# Pairing a minibinder with an exposed strand of desulfoferrodoxin

An exposed β-strand offers a binder backbone hydrogen bonds, but water can supply those too, so a partner must also suit the nonpolar and charged side chains around it. That was the problem posed by this site on desulfoferrodoxin from Candidatus Onthousia.

Target sequence: MKIYVCKKCGNVILKLEDKSEALVCCGEKMTLVEANTTEAATEKHLPVYEIKDGMINIKVGEVEHPMTDEHYISFIILASDDNYMIKKLTAGDKPEASFPYDKSYNKIYAYCNLHSLWLTEIK

Starting binder, 66 residues: HRRILVIMEIISLKTGNSIIVIQSGPEGDGTVDRLLAKAERVLEVLQENSPDEYRVSIDIVEVEDS

Here is the predicted structure of the unmutated complex.
């Protein structure tokens, strides 16, 4: 799975199958996003989680991230190699997600509209 | 072998917020059943604690074999 953004309009695309195709938005190639590369408050951006009773409860982050129109977490993803669960969020939502959990899931992504993609690996 | 992506979107009719469940695997190897089991758990939690009505859509996308 790879995540791409349009630097012009802010469109974010999740590319589930990584094939050799150009992604174009606003007349230019979309930018591949690498997780954990933005210098910003890690305590507000790195997802934290608790696994309990067959569920994973995710918060972004240890300190609650803002959820305003200008600055918000737009989605949370629980990921395995082949399978994904995605909660789409908007301003005013709590930056949280709960999913059914099994140990095939090993990654949690959160995307901030200002500070890009953040990844926590489940140990 | 043919691979598929099974994509379910669960959308709140009140807010437009959604949860998306994606399961991939070989066609005919229980891939759809695994997606449905995960989605059922998601719906259970949502319906237990939410006054919202939800729309569910399912798409199956065929992917060239690996």
């Amino acid at each position: 799975m790879k995540i791409y953004v349009c630097k012009k309009c802010g469109n974010v695309i999740l590319k589930l199958e990584d094939k050799s195709e150009a992604l174009v938005c606003c007349g230019e190639k979309m930018t591949l996003v690498e997780a954990n590369t933005t210098e910003a408050a890690t305590e507000k951006h790195l997802p934290v989680y608790e696994i309990k009773d067959g569920m994973i409860n995710i918060k972004v982050g240890e300190v609650e991230h803002p959820m305003t129109d200008e600055h918000y977490i737009s989605f949370i993803i629980l990921a395995s190699d082949d399978n994904y669960m995605i909660k789409k969020l908007t301003a005013g939502d709590k930056p949280e997600a709960s999913f059914p959990y099994d140990k095939s899931y090993n990654k949690i992504y959160a995307y901030c509209n200002l500070h890009s993609l953040w990844l926590t690996e489940i140990k | 072998h043919r691979r598929i992506l099974v994509i379910m979107e669960i959308i709140s009719l009140k807010t437009g917020n959604s949860i998306i469940v994606i399961q991939s695997g070989p066609e005919g190897d229980g891939t759809v059943d695994r997606l449905l089991a995960k989605a059922e758990r998601v719906l259970e939690v949502l319906q237990e604690n939410s006054p919202d009505e939800y729309r569910v859509s399912i798409d199956i996308v065929e992917v060239e074999d690996s």

The binder's second strand paired with the target around Tyr84 and Ile86, while its helix lay over target Met85 and Pro100. All structures and outcomes here were computed, and none was measured in an experiment. Each candidate was built on and compared with the best design so far, the template, and its substitutions were kept only if it did better.

## Candidate 1

The variant with phenylalanine in place of Ile20 was predicted to bind far worse. Ile20 had packed against target Ile86 and hydrogen-bonded to its backbone. No reliable pose emerged, perhaps because the ring was too bulky for the paired strands.

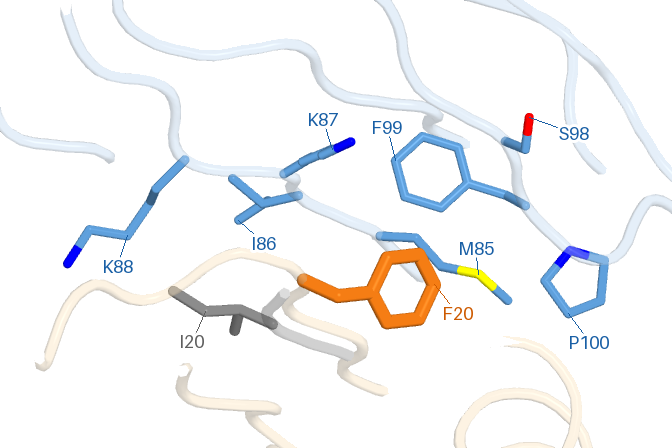
Phenylalanine in place of Ile20, overlaid on the earlier pose near target Ile86 and Phe99, with the old side chain gray, the new one orange and target residues blue. These views use one predicted model apiece and draw its polar contacts as dashes; the text follows the consensus of the predictions, so the two can differ.

## Candidate 2

As for arginine in place of Lys38, alanine in place of Asp65 and asparagine in place of Ser66, predicted binding improved, making this the template. Lys38 had contacted target Met85 and Tyr105; arginine instead formed a salt bridge with Asp102 and a hydrogen bond to Ser104. The other two only grazed target Lys19, though no substitution could be credited alone.

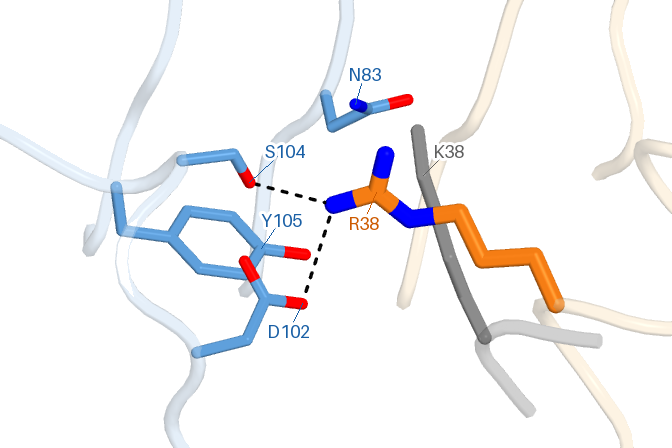
Arginine in place of Lys38, overlaid in the new pose near target Asp102, Ser104 and Tyr105.

## Candidate 3

With proline in place of Val21, predicted binding fell. Valine had packed on target Met85, whereas proline only brushed it and Tyr84. Proline also lacks an amide hydrogen and probably suited the strand poorly.

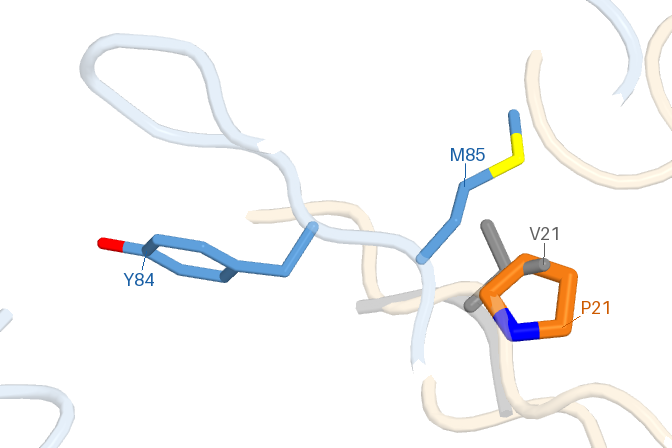
Proline in place of Val21, beside target Tyr84 and Met85.

## Candidate 4

Threonine in place of Ile20, tyrosine in place of Val42 and aspartate in place of Pro51 proved strongly detrimental in the model. Threonine kept the backbone bond to target Ile86, and position 51 remained out of contact. Tyrosine traded target Met85 for Ser98 and Phe99, and binder Arg3 lost its salt bridge to target Asp82, suggesting a disturbed fit.

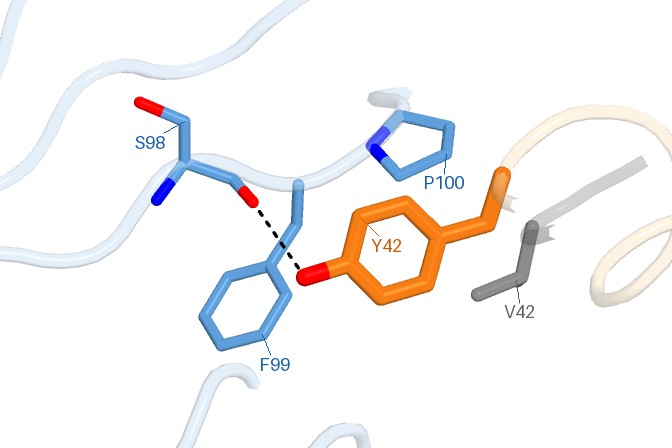
Tyrosine in place of Val42, overlaid in the new pose near target Ser98, Phe99 and Pro100.

## Candidate 5

Turning to valine in place of Leu46, predicted binding suffered. Leucine had reached target Pro100, but the shorter valine made no steady contact, and binder Arg38 lost its polar partners. The helix may have needed leucine's length to sit well.

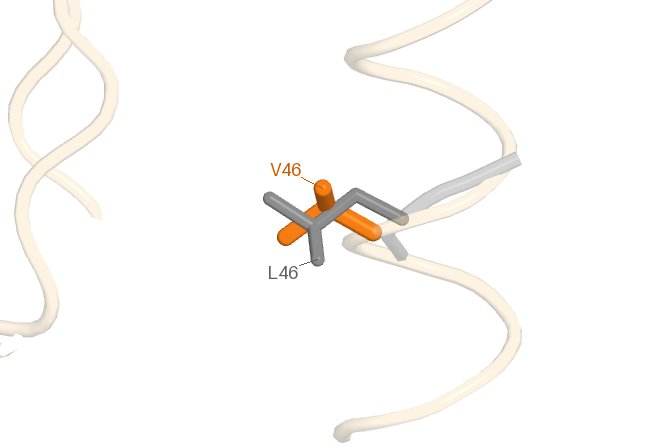
Valine in place of Leu46, overlaid in the new pose, with no target residue close enough to draw.

## Candidate 6

With glycine in place of Leu46, valine in place of Ala65 and leucine in place of Asn66, predicted binding fell sharply. The complex could not be placed with confidence. Glycine, which removed the side chain touching target Pro100 and tends to destabilize helices, was the likeliest culprit.

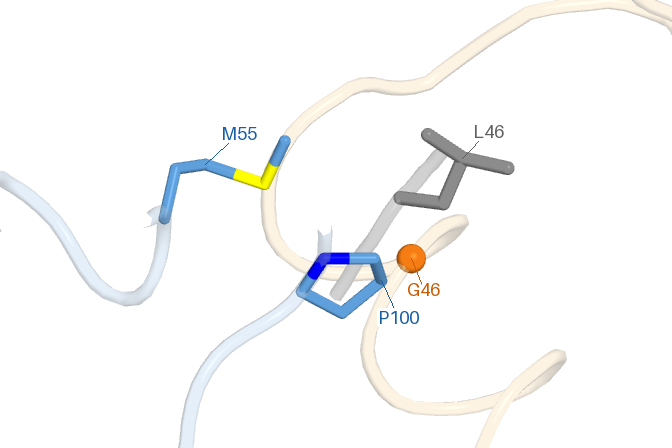
Glycine in place of Leu46, near target Met55 and Pro100.

## Candidate 7

Glutamate in place of Asn17, alanine in place of Glu27 and isoleucine in place of Val45 were together predicted to be beneficial, and became part of the template. Asn17 had made no steady contact; glutamate formed a salt bridge with target Lys87. Isoleucine kept target Pro100 but lost Gly54, and position 27 stayed clear. Binder Gln23 gained a hydrogen bond to target Tyr105, while binder Arg38 lost Asp102 and Ser104, so those contacts appeared dispensable.

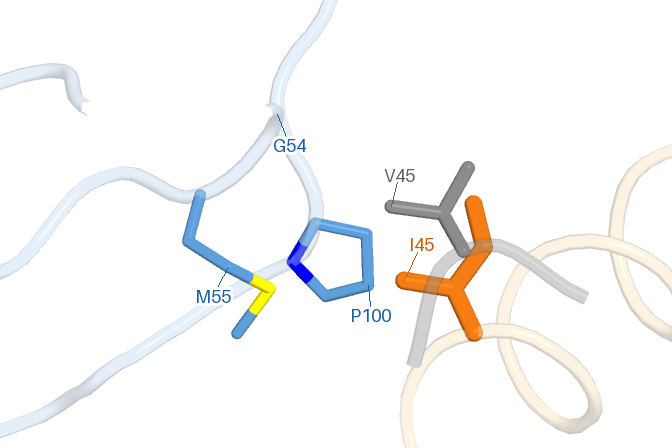
Isoleucine in place of Val45, near target Gly54, Met55 and Pro100.

## Candidate 8

In the case of tyrosine in place of Arg3, predicted binding suffered badly. Arginine had formed salt bridges with target Glu17 and Asp82, while tyrosine scarcely reached that glutamate. The acidic pair apparently called for a positive charge.

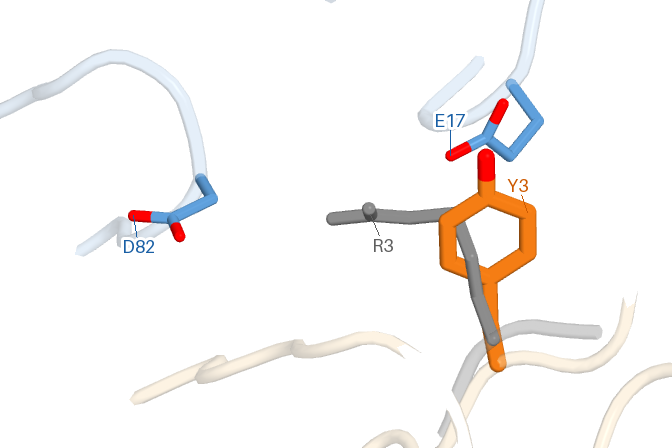
Tyrosine in place of Arg3, near target Glu17 and Asp82.

## Candidate 9

With asparagine in place of Gln23, alanine in place of Ser24 and glycine in place of Asn66, predicted binding dropped steeply. No dependable pose remained. Gln23 had hydrogen-bonded to target Tyr105, and Ser24 to the backbone of target Asp82; shortening one and removing the other's hydroxyl plausibly loosened this end of the strand.

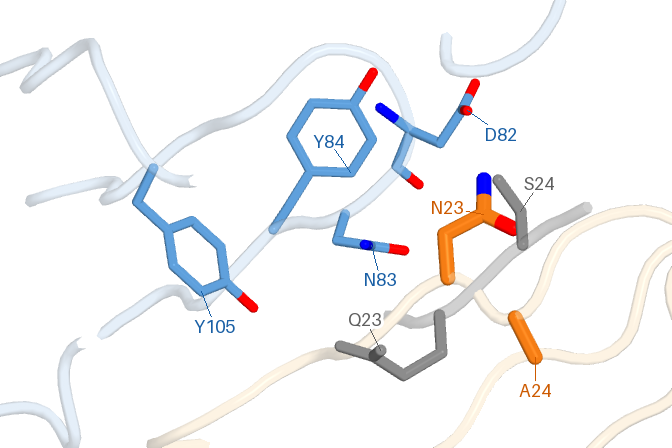
Asparagine in place of Gln23 and alanine in place of Ser24, overlaid on the earlier pose near target Asp82, Asn83 and Tyr105.

## Candidate 10

Leucine in place of the binder's Glu17, asparagine in place of Gln23 and leucine in place of Asn49 were judged highly detrimental to predicted binding. Leu17 packed on target Lys87 but could not pair with its charge, and Asn23 kept target Asn83 but missed Tyr105. Position 49 still packed on target Met55, so the polar losses seemed the likelier cause.

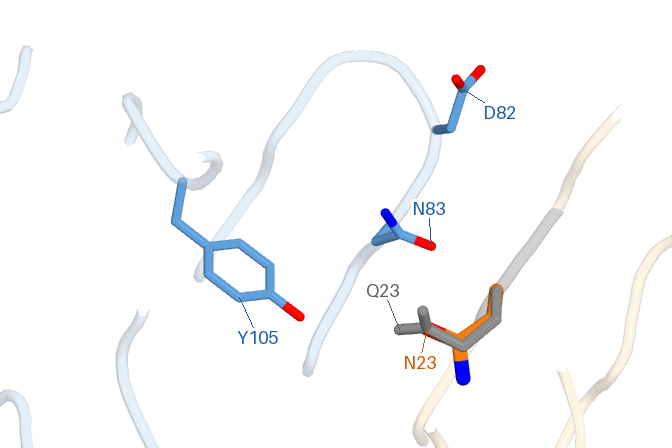
Asparagine in place of Gln23, near target Asp82, Asn83 and Tyr105.

## Candidate 11

As for phenylalanine in place of Leu46, predicted binding suffered greatly. The contact with target Pro100 vanished, the pose shifted, and binder Val42 left target Met85. Since valine had also fared worse, the position seemed to require leucine's shape more than hydrophobicity alone.

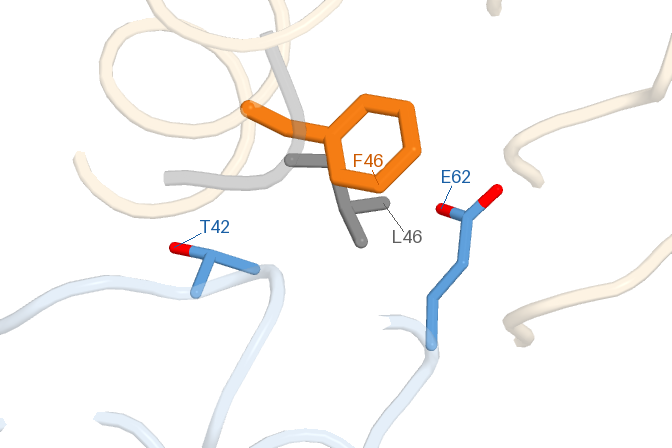
Phenylalanine in place of Leu46, overlaid in the new pose near target Thr42 and Glu62.

## Candidate 12

With glycine in place of Gln23, predicted binding fell a long way. Packing on target Asn83 dwindled and the hydrogen bond to Tyr105 disappeared. Binder Arg38 picked up Asn83, apparently without compensating, and glycine's flexibility may also have weakened the strand.

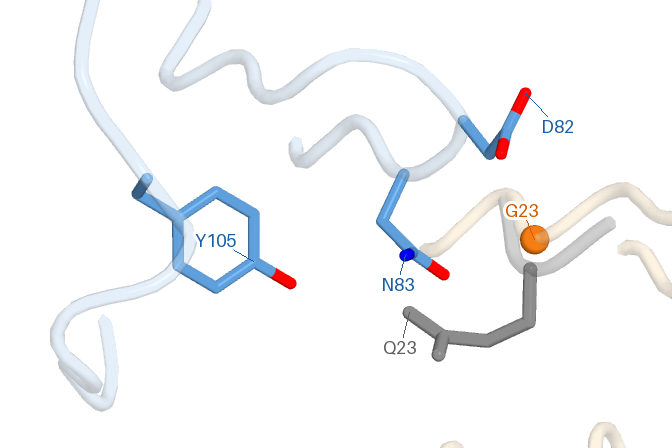
Glycine in place of Gln23, near target Asp82, Asn83 and Tyr105.

## Candidate 13

The variant with threonine in place of Ile20 was predicted to bind better and became the template. Threonine kept the backbone bond to target Ile86 but gave up the packing there. Binder Ile19 gained target Lys87, while binder Ser18 lost its backbone bond to Lys88. These exchanges did not clearly explain the gain, though a small β-branched residue suits a strand.

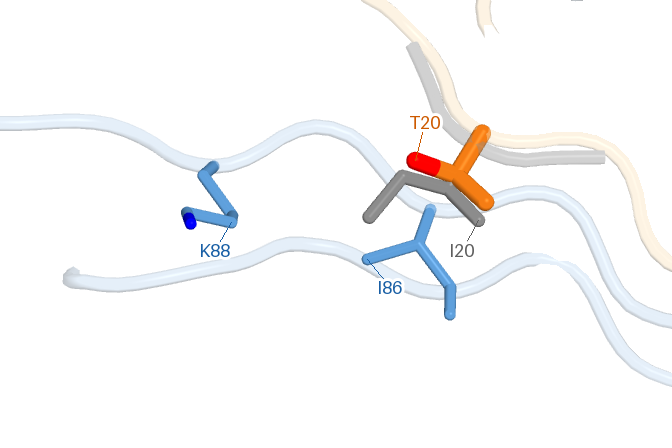
Threonine in place of Ile20, near target Ile86 and Lys88.

## Candidate 14

Regarding alanine in place of Ser18, tyrosine in place of Val42 and proline in place of Glu53, predicted binding suffered. Positions 18 and 53 made little or no contact before or after. Tyrosine kept valine's packing and added hydrogen bonds to target Asp102 and Tyr105, but binder Ile19 lost Lys87 and binder Gln23 lost Tyr105.

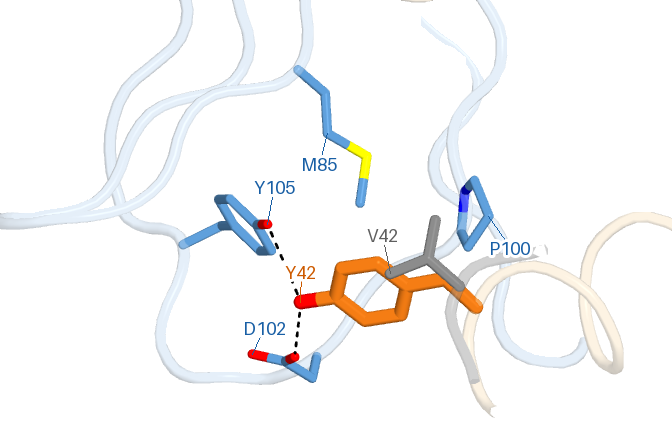
Tyrosine in place of Val42, among target Met85, Pro100, Asp102 and Tyr105.

## Candidate 15

With isoleucine in place of Val21, threonine in place of Ile22 and leucine in place of Ala65, predicted binding plunged. The model found no convincing pose. Val21 had rested on target Met85, and Ile22 on Leu16 and Tyr84; a polar threonine may have served that nonpolar patch poorly, though it was not tested alone.

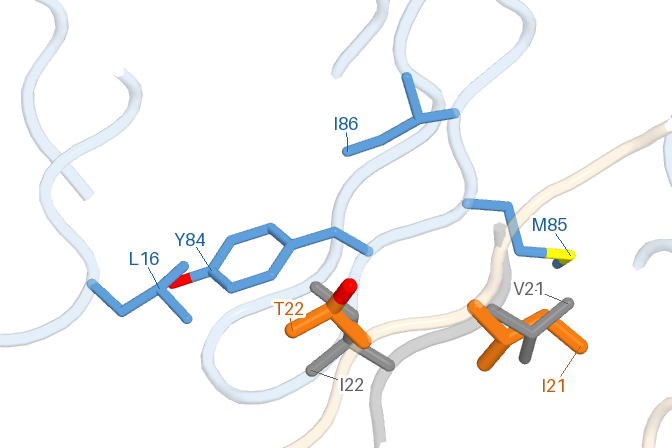
Threonine in place of Ile22 and isoleucine in place of Val21, near target Leu16, Tyr84 and Met85.

## Candidate 16

Tyrosine in place of Val42, on its own, was predicted to be strongly detrimental. It again hydrogen-bonded to target Asp102 and Tyr105, and binder Ile19 and Gln23 again lost contacts. All three candidates carrying it had done worse, suggesting that its bulk cost more than its new bonds repaid.

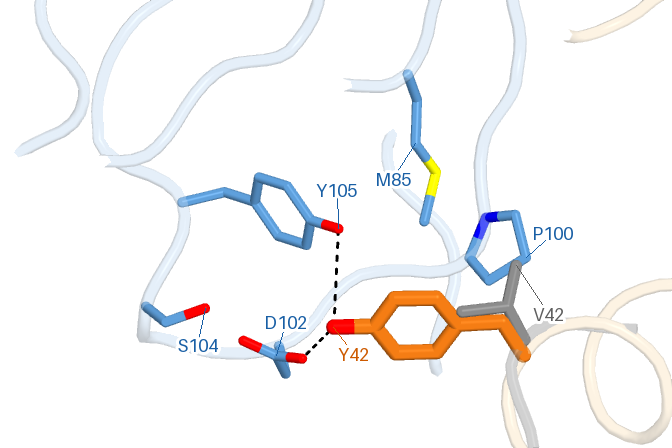
Tyrosine in place of Val42, among target Met85, Pro100, Asp102, Ser104 and Tyr105.

## Candidate 17

As for isoleucine in place of Thr20, alanine in place of Leu46 and glutamine in place of Asn66, predicted binding suffered severely. No pose was trustworthy. Isoleucine had been tolerated opposite target Ile86 before, so suspicion fell on position 46. Leucine by now only grazed target Met55 and Pro100, and may also have supported the binder's own fold.

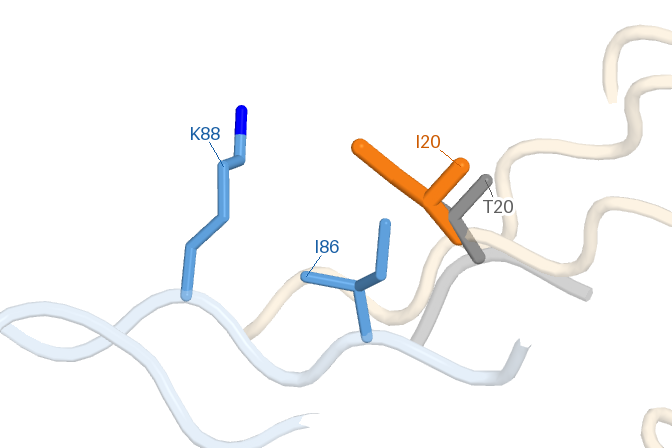
Isoleucine in place of Thr20, near target Ile86 and Lys88.

## Candidate 18

With tyrosine in place of the binder's Glu17, phenylalanine in place of Ile22 and valine in place of Leu46, predicted binding fell drastically. The pose became uncertain. The substitutions removed the charge facing target Lys87, enlarged the side chain against target Leu16 and Tyr84, and repeated an unfavorable shortening; any could have contributed.

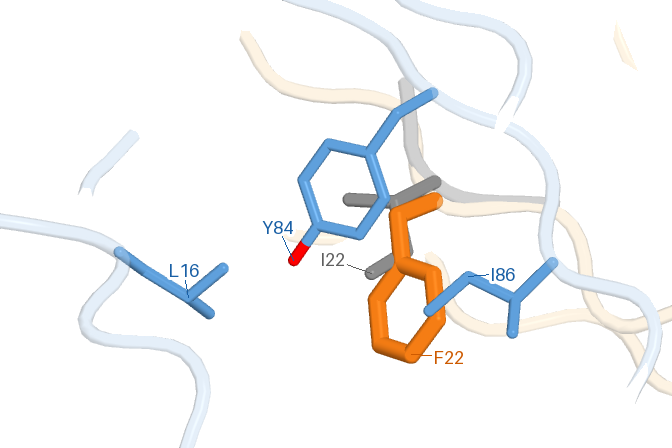
Phenylalanine in place of Ile22, near target Leu16, Tyr84 and Ile86.

## Candidate 19

Leucine in place of Thr20, arginine in place of Ser24 and lysine in place of Ile45 were predicted to be very detrimental. No credible complex emerged. Larger side chains may have crowded the strand at target Ile86 and Asp82, while lysine put a charge where isoleucine had packed on target Pro100.

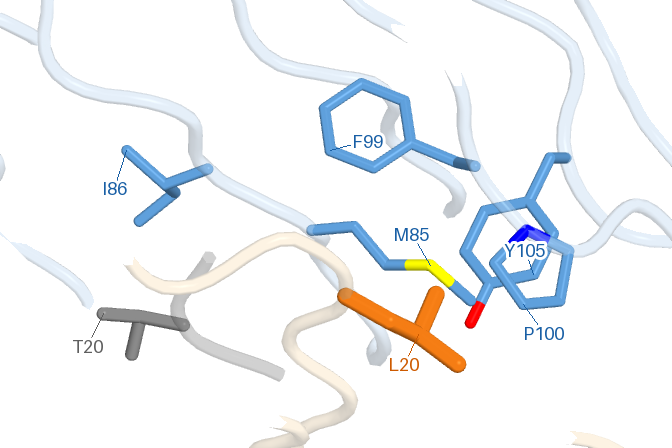
Leucine in place of Thr20, overlaid on the earlier pose near target Met85, Ile86 and Phe99.

## What the target favored

Candidate 13, which inherited the substitutions of candidates 2 and 7, was the best design. Its interface was confidently modelled, and it was predicted to bind far better than the start.

Final binder: HRRILVIMEIISLKTGESITVIQSGPAGDGTVDRLLARAERVLEILQENSPDEYRVSIDIVEVEAN

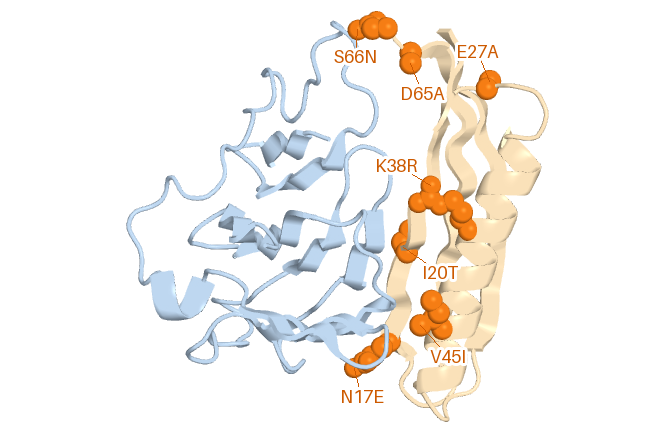
The whole final complex, with the target pale blue, the binder pale orange and side chains differing from the start as orange spheres.

The predictions favored backbone pairing of binder positions 20 and 22 with target Ile86 and Tyr84, using compact β-branched residues: Thr20, Val21 against target Met85, and Ile22 against target Leu16 and Tyr84. Polar contacts flanked this strand. Binder Arg3 met target Glu17 and Asp82, binder Glu17 met target Lys87, Gln23 reached target Tyr105, and Ser24 bonded to target Asp82 and Asn83. The support for binder Glu17, Ile22, Ser24 and Ile45 came only from combined substitutions.

On the helix, the models preferred aliphatic Val42, Ile45 and Leu46 around target Pro100. They disfavored aromatic rings at binder positions 3, 20, 42 and 46, proline at 21, and shorter side chains at 23 and 46, even where a substitution brought new contacts.